Shaping a minibinder against an Fe/B12 periplasmic-binding domain-containing protein

The target is an Fe/B12 periplasmic-binding domain-containing protein with this sequence: MSRFNFPDLGRRRFVMALTLSPLLLPLAAHASLNSKTEFPDLNRIVALEWLPIELLMTLGITPFAVAEIANYRLWVQEPQLAPSVLDLGNRTEPNMELLQQIAPSLILYSEGFGPSVPKMQTIAPTMGFSFNDGSGTPLKLAKQSLQNLAARLGIPERATAHLAQFQQRLAQSKQRLRPWDKTPLLLFTLLDADHALVFGKGSMFQEVMDELGLKNAWTGETNFWGSAIVGIEQLATVSPQSQAIFFSHGNDALFAQVQQTPLWQALPFVRARKVISQPGVWFYGATLSAMRFCDLLESALGAKS

Its site is built largely from loops, which supply Glu49, Arg91, Thr92, Phe113, Trp225 and the aromatic run Trp282, Phe283 and Tyr284. Strands of the target add Leu191, His195 and Leu197, and a helix adds Trp75.

The binder is a helical miniprotein of 75 residues that starts as: MKVTKKDIDQMKHLVFMYAPQESRSALFSILENPDSPDALAEAIEEAIERADAEGNSAAKSVLENILRIIRAKQQ

Predicted complex (target, then binder):
Amino acid sequence: MSRFNFPDLGRRRFVMALTLSPLLLPLAAHASLNSKTEFPDLNRIVALEWLPIELLMTLGITPFAVAEIANYRLWVQEPQLAPSVLDLGNRTEPNMELLQQIAPSLILYSEGFGPSVPKMQTIAPTMGFSFNDGSGTPLKLAKQSLQNLAARLGIPERATAHLAQFQQRLAQSKQRLRPWDKTPLLLFTLLDADHALVFGKGSMFQEVMDELGLKNAWTGETNFWGSAIVGIEQLATVSPQSQAIFFSHGNDALFAQVQQTPLWQALPFVRARKVISQPGVWFYGATLSAMRFCDLLESALGAKS
Amino acid sequence: MKVTKKDIDQMKHLVFMYAPQESRSALFSILENPDSPDALAEAIEEAIERADAEGNSAAKSVLENILRIIRAKQQ
């Protein structure tokens, strides 16, 4: 059962024993049997959420239109969107009239949020993705999603090639970051003057850290996405030996403000001067976000002697 | 039947992910330490009306999803 569904914290999905009409199956089967002629125009794919943007661009495909470009640039940052990419507005309620006018060949979306699937299907074929399925292994799921998308697009070899490169990239980071394998890392950003977003068990960052043999300083509870919204004072609960890494998402001025407070200055890792700032990286992404996370860890930590 | 601390964290996370940045602090304040599921639902309904009147469709959409979660817990 999908746990990404917002009301599904305690709700179940069950397998329907449907008696499907044989007449409907032949019609669907004819379309299915001719799948090679039904591959979408790769130049007209749209993405209504940011995870599908990353999956598509990993395969070398530029989306024709996406939702929330300004916030994508703030939070995701990489890969950069081409200037030609159209903005469909909010991810929660995209501009459905514009979506219809541009006549997409395929609409990529995230399960459980955004327009209803029947509504999107009045415009074009759809394909849904989930960041997490309740297993706490979003990166594993992202690799499967990449393979599924590549197959849907008729380019499965691009997913295979990328995943081999990804595997080698992780091995390189593991070797370079070995000196840090005993230092707990506090991975965070700031949402406002009173709240931090931290990443722990069930996050994509945790999966990367497990592959790299690195320790997460946040051992507290995490939500469905592997993160937690906590008060600044709760950062004091991590080991005093922790190295903190702040990921900047257009919030440097906010961080400067927080750094002037007595509460922040009293944190053990702050008094120990173990805080490094890095550029932003999307924490609910896939393999490109994971590789950028490796790059930022190496930049922050790899020069330590 | 009961809105848990985990449910509140999920709702705050939806606000973070999908609400406009300028709305975040006010919406977090609504979610902080609610008196009861009914009181929370009433506060969210009022916030929906304000978002609608202001033309803040992103905040309205997030709040409508939050209300669905609350209503599911009241059943």

All structures here are computed, and each outcome rests on a prediction model's rating of the interface, not on a measurement. Each trial makes a swap in the working design, the best one so far, and is compared with it.

Trial 1 is K12Y, in binder helix 1, where Lys12 only grazes target Ile229. The variant is a poorer predicted binder. Tyr12 rests against Ile229, but binder His13 and Arg24 lose their hydrogen bonds to the target, which may outweigh the new packing.

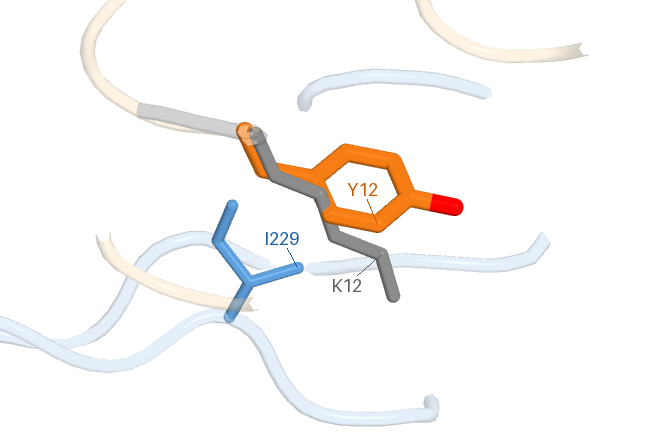
K12Y beside target Ile229, with the old side chain gray, the new one orange and target residues blue. Here and below, any dashes link polar atoms that lie close in one sampled model; the text goes by what most predictions agree on, which may be fewer bonds.

Trial 2, F16M, replaces a helix 1 ring that nestles among target Trp75, Leu191, Leu197 and Phe283. Predicted binding is essentially unchanged, and Phe16 stays. Methionine keeps the leucine contacts and gives up the aromatic ones, while binder Arg24 gains packing with target Leu191 and binder Glu32 a hydrogen bond to target His195. A flexible nonpolar chain seems an adequate substitute here.

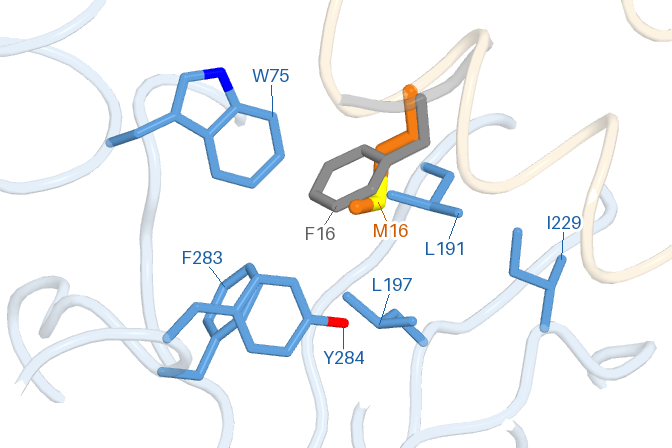
F16M among target Trp75, Leu191, Leu197 and Phe283.

Trial 3 makes N65E in helix 4, where Asn65 lies against target Phe113. The calculation favors the swap, and it enters the working design. Glu65 still touches Phe113, and binder Arg24 and Glu32 gain the same contacts as in trial 2. Since those brought no net benefit there, the contacts do not readily explain this gain.

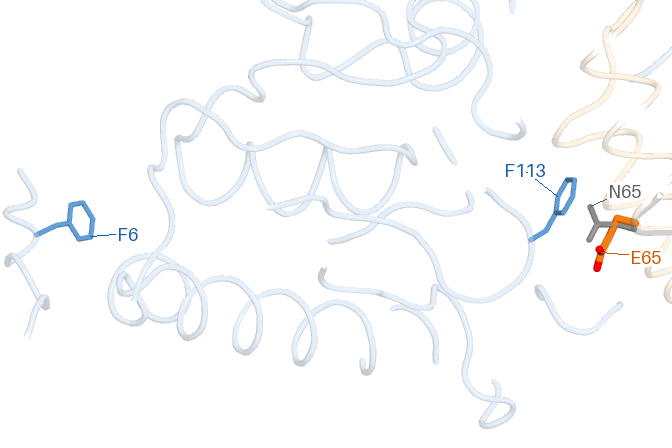
N65E with target Phe6 and Phe113.

Trial 4, A58T, alters a helix 4 alanine that just brushes target Asn90 and Thr92. Predicted binding is reduced, although Thr58 forms a hydrogen bond to Asn90. Threonine branches close to the backbone and may sit awkwardly in the helix or against this target loop.

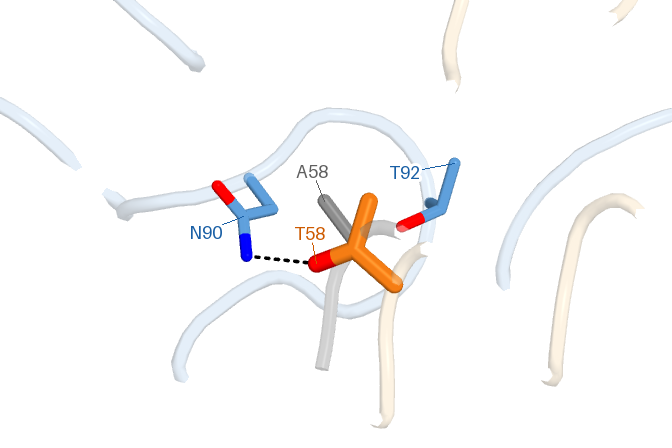
A58T beside target Asn90 and Thr92.

Trial 5 is Y18D. In helix 1, Tyr18 hydrogen-bonds to target Glu49 and lies against target Arg91, Thr92 and Phe113. The result is a far poorer predicted binder. Of those partners Asp18 keeps only Thr92, the binder shifts position, and its Glu65 leaves Phe113. Aspartate lacks the ring's reach and surface, and probably suffers further by putting a negative charge where Glu49 had a hydrogen-bond donor.

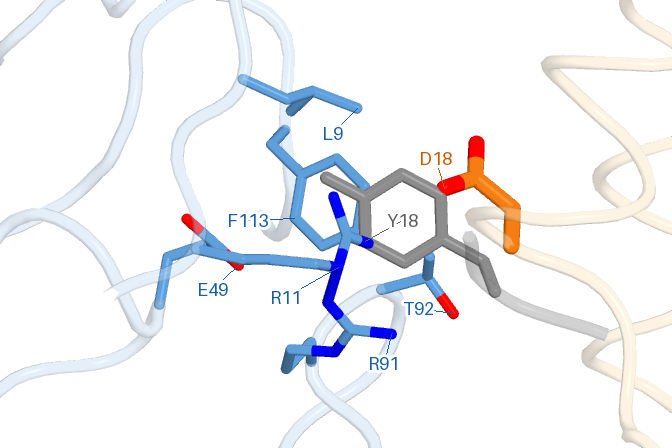
Y18D with target Glu49, Arg91, Thr92 and Phe113.

Trial 6, F16Y, adds a hydroxyl to the ring held by target Trp75, Leu191, Leu197 and Phe283. The calculation strongly disfavors it. Tyr16 retains only Leu191, and the binder moves, drawing its Arg24 and Phe28 away from that leucine. Given that methionine is tolerated, the likely trouble is that this nonpolar pocket cannot accommodate a rigid ring with a polar tip.

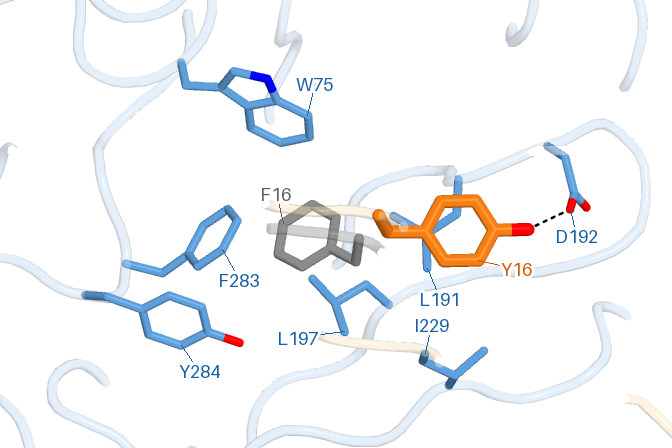
F16Y among target Trp75, Leu191, Leu197 and Phe283.

Trial 7 makes R24Y in helix 2, where Arg24 touches target Leu191 and hydrogen-bonds to its backbone. Predicted binding is greatly improved, and Tyr24 joins Glu65 in the working design. Tyrosine gives up the hydrogen bond but stays against Leu191. Binder Phe16 now also reaches target Tyr284, while binder Gln21 meets target Trp75 and hydrogen-bonds to target His249. An aromatic ring plausibly suits this greasy surface better than a charged chain and helps its neighbors settle in.

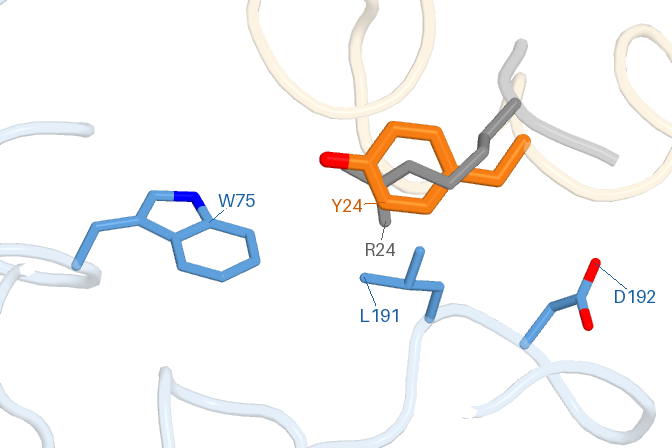
R24Y with target Trp75, Leu191 and Asp192.

Trial 8, F28Q, changes the residue one turn along helix 2, whose ring spans target Leu191, His195 and Ile229. Predicted binding is sharply reduced. Gln28 finds no lasting partner, and the contacts just gained by binder Phe16 and Gln21 disappear. The ring appears both to cover a largely nonpolar patch and to brace the surrounding interface.

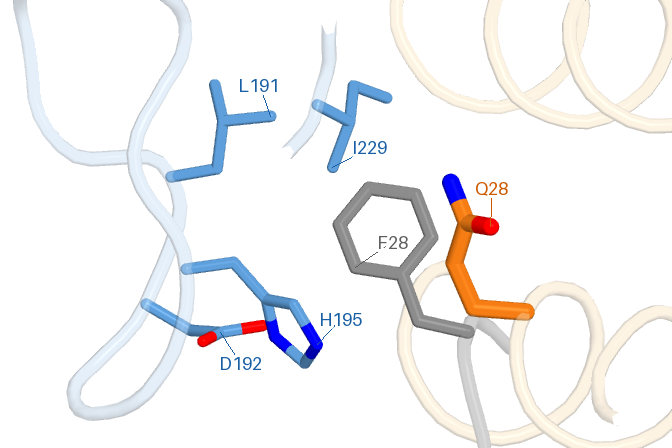
F28Q with target Leu191, Asp192, His195 and Ile229.

Trial 9 is A58S, at an alanine now in faint contact with target Asn90. The calculation shows no clear preference, so Ala58 remains. Serine hydrogen-bonds to Asn90, as threonine did. The bond thus seems worth little, and threonine's extra methyl may account for its penalty, though the two were tested in different working designs.

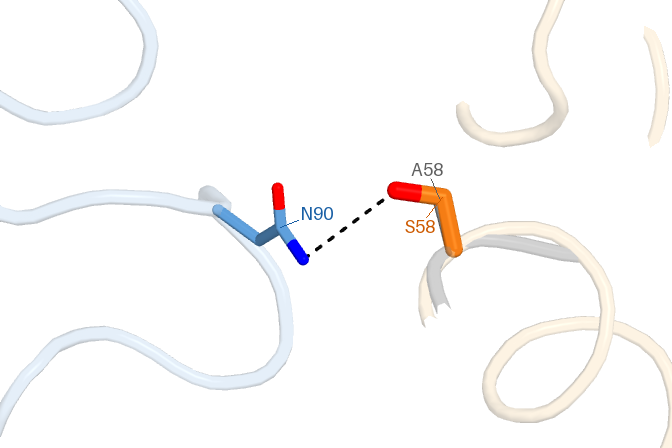
A58S beside target Asn90.

Trial 10 repeats F16M, now that Phe16 touches target Tyr284 as well as Trp75, Leu191, Leu197 and Phe283. Predicted binding is about the same, and phenylalanine is kept. Met16 holds all these partners except Trp75, which supports the idea that the pocket needs nonpolar bulk more than aromaticity.

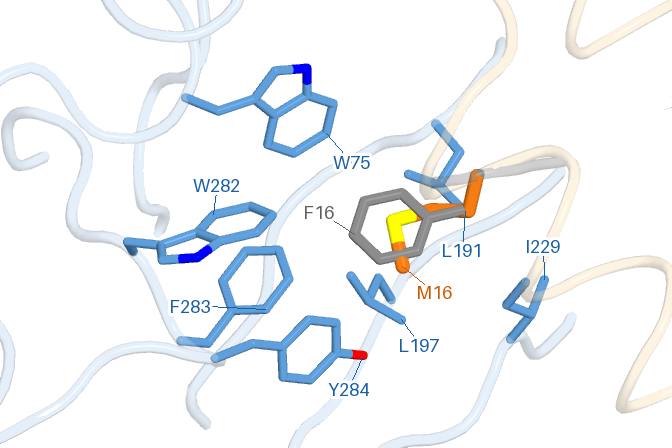
F16M among target Trp75, Leu191, Leu197, Phe283 and Tyr284.

Trial 11, E32L, replaces a helix 2 glutamate that both leans on target His195 and hydrogen-bonds to it. The swap is disfavored by the calculation. Leu32 keeps the packing but cannot make the bond. Despite some new contacts elsewhere, binder His13 and Gln21 also lose their hydrogen bonds to target Tyr284 and His249, respectively. These polar losses are the likely cost.

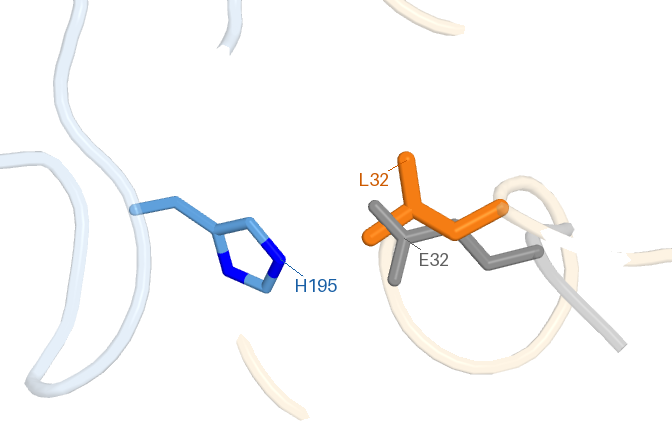
E32L beside target His195.

Trial 12, E32D, shortens that same partner of target His195 by one carbon. Predicted binding holds level, and Glu32 stays. Aspartate loses the packing but keeps the hydrogen bond, the reverse of leucine, suggesting that the bond is the more valuable part.

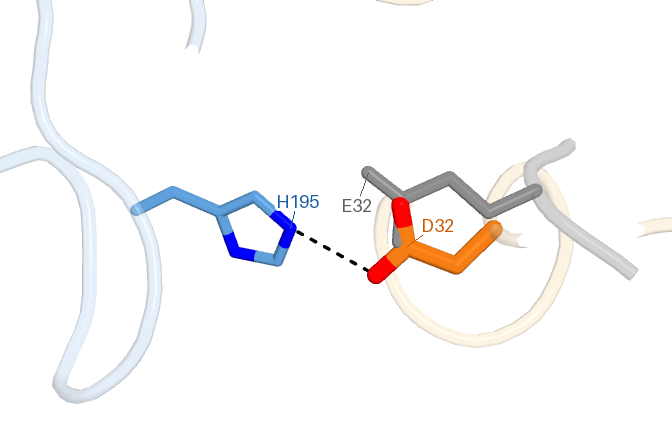
E32D beside target His195.

Trial 13 makes E65L, where Glu65 rests on target Phe113. The variant is a comparable predicted binder and is not carried forward. Leu65 also lies on Phe113, and binder Ser61 gains a hydrogen bond to target Glu93. A negative charge therefore seems unnecessary. Glutamate and leucine both form helices more readily than asparagine, which offers one possible explanation for trial 3.

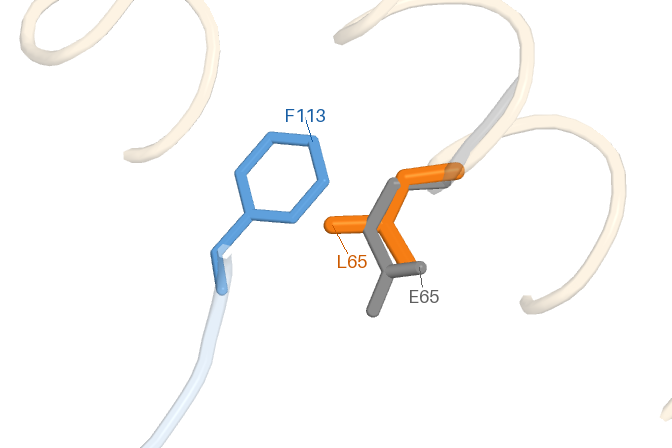
E65L beside target Phe113.

Trial 14 is Q21M, at the helix 2 glutamine that touches target Trp75 and hydrogen-bonds to target His249. The calculation rates the two about equally, leaving Gln21 in place. Met21 keeps only the Trp75 contact. Either the bond contributes little or nonpolar packing makes up for it.

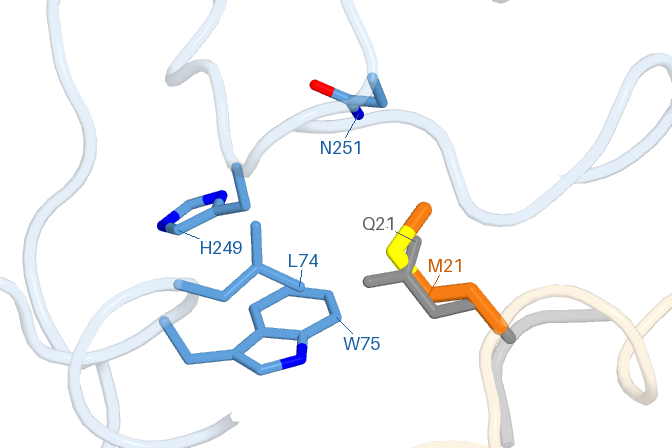
Q21M with target Leu74, Trp75, His249 and Asn251.

Trial 15, E32Y, puts a ring in place of the glutamate bonded to target His195. It gives a poorer predicted binder. Tyr32 lies against His195 without a hydrogen bond, and binder Phe28 loses touch with that histidine. As with leucine, packing alone apparently cannot replace the carboxylate.

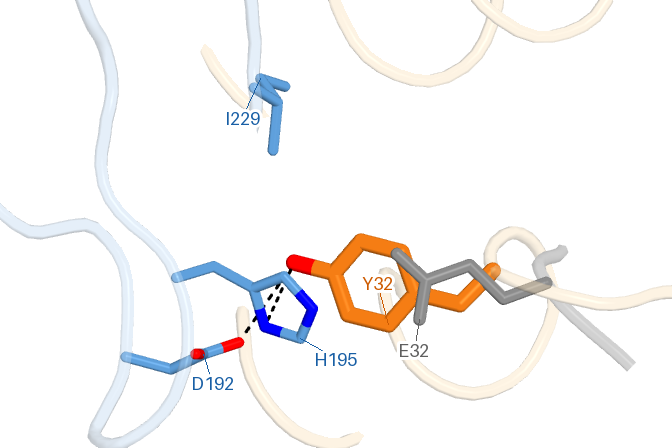
E32Y with target Asp192, His195 and Ile229.

Trial 16 makes Q10Y in helix 1, where Gln10 has no persistent target contact in the working design. Predicted binding is practically unchanged, and the swap is not kept. Tyr10 reaches target Trp225, but this contact may be too peripheral to matter.

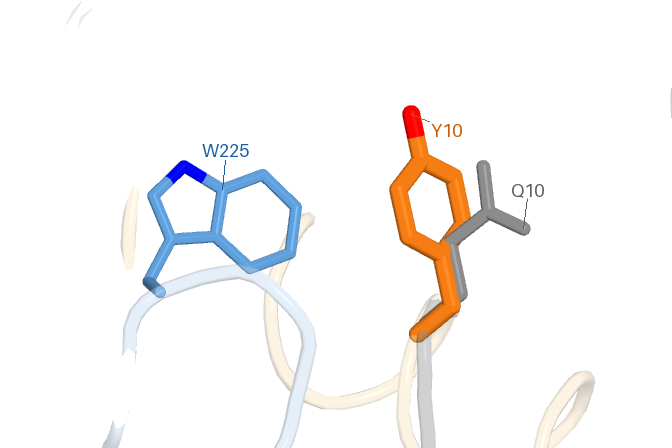
Q10Y beside target Trp225.

The best design overall carries R24Y/N65E. It is a far better predicted binder than the start, with a confidently modelled interface, and its sequence is: MKVTKKDIDQMKHLVFMYAPQESYSALFSILENPDSPDALAEAIEEAIERADAEGNSAAKSVLEEILRIIRAKQQ

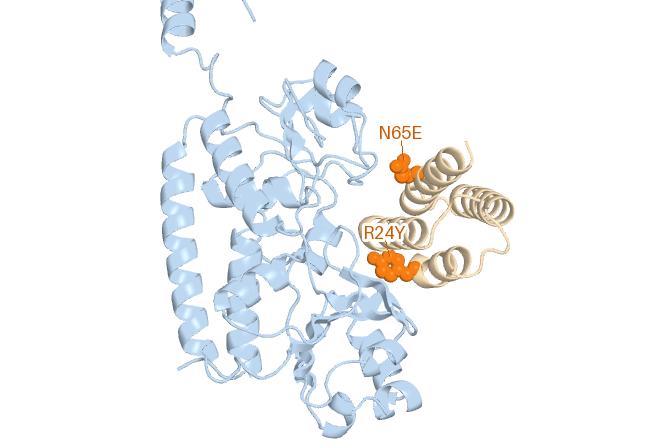
The final complex, with the target pale blue, the binder pale orange and the R24Y/N65E side chains as orange spheres.

The predictions favor a binder that covers target Leu191 and its neighbors with largely nonpolar side chains: phenylalanine or methionine at binder position 16, tyrosine rather than arginine at 24, and phenylalanine at 28. They also favor binder Tyr18, which links target Glu49 with the nearby loops, and glutamate or aspartate at 32 to hydrogen-bond with target His195. At 65, glutamate or leucine serves against target Phe113. Binder His13 and Met17 lie against the target's aromatic loop residues, but their importance is untested.

The swaps to avoid, by these predictions, are tyrosine at 16, aspartate at 18 and glutamine at 28, followed by leucine or tyrosine at 32, tyrosine at 12 and threonine at 58. New contacts at binder positions 10, 12 and 58 bring no predicted gain, so matching the chemistry of the central patch appears to count for more than extending the interface.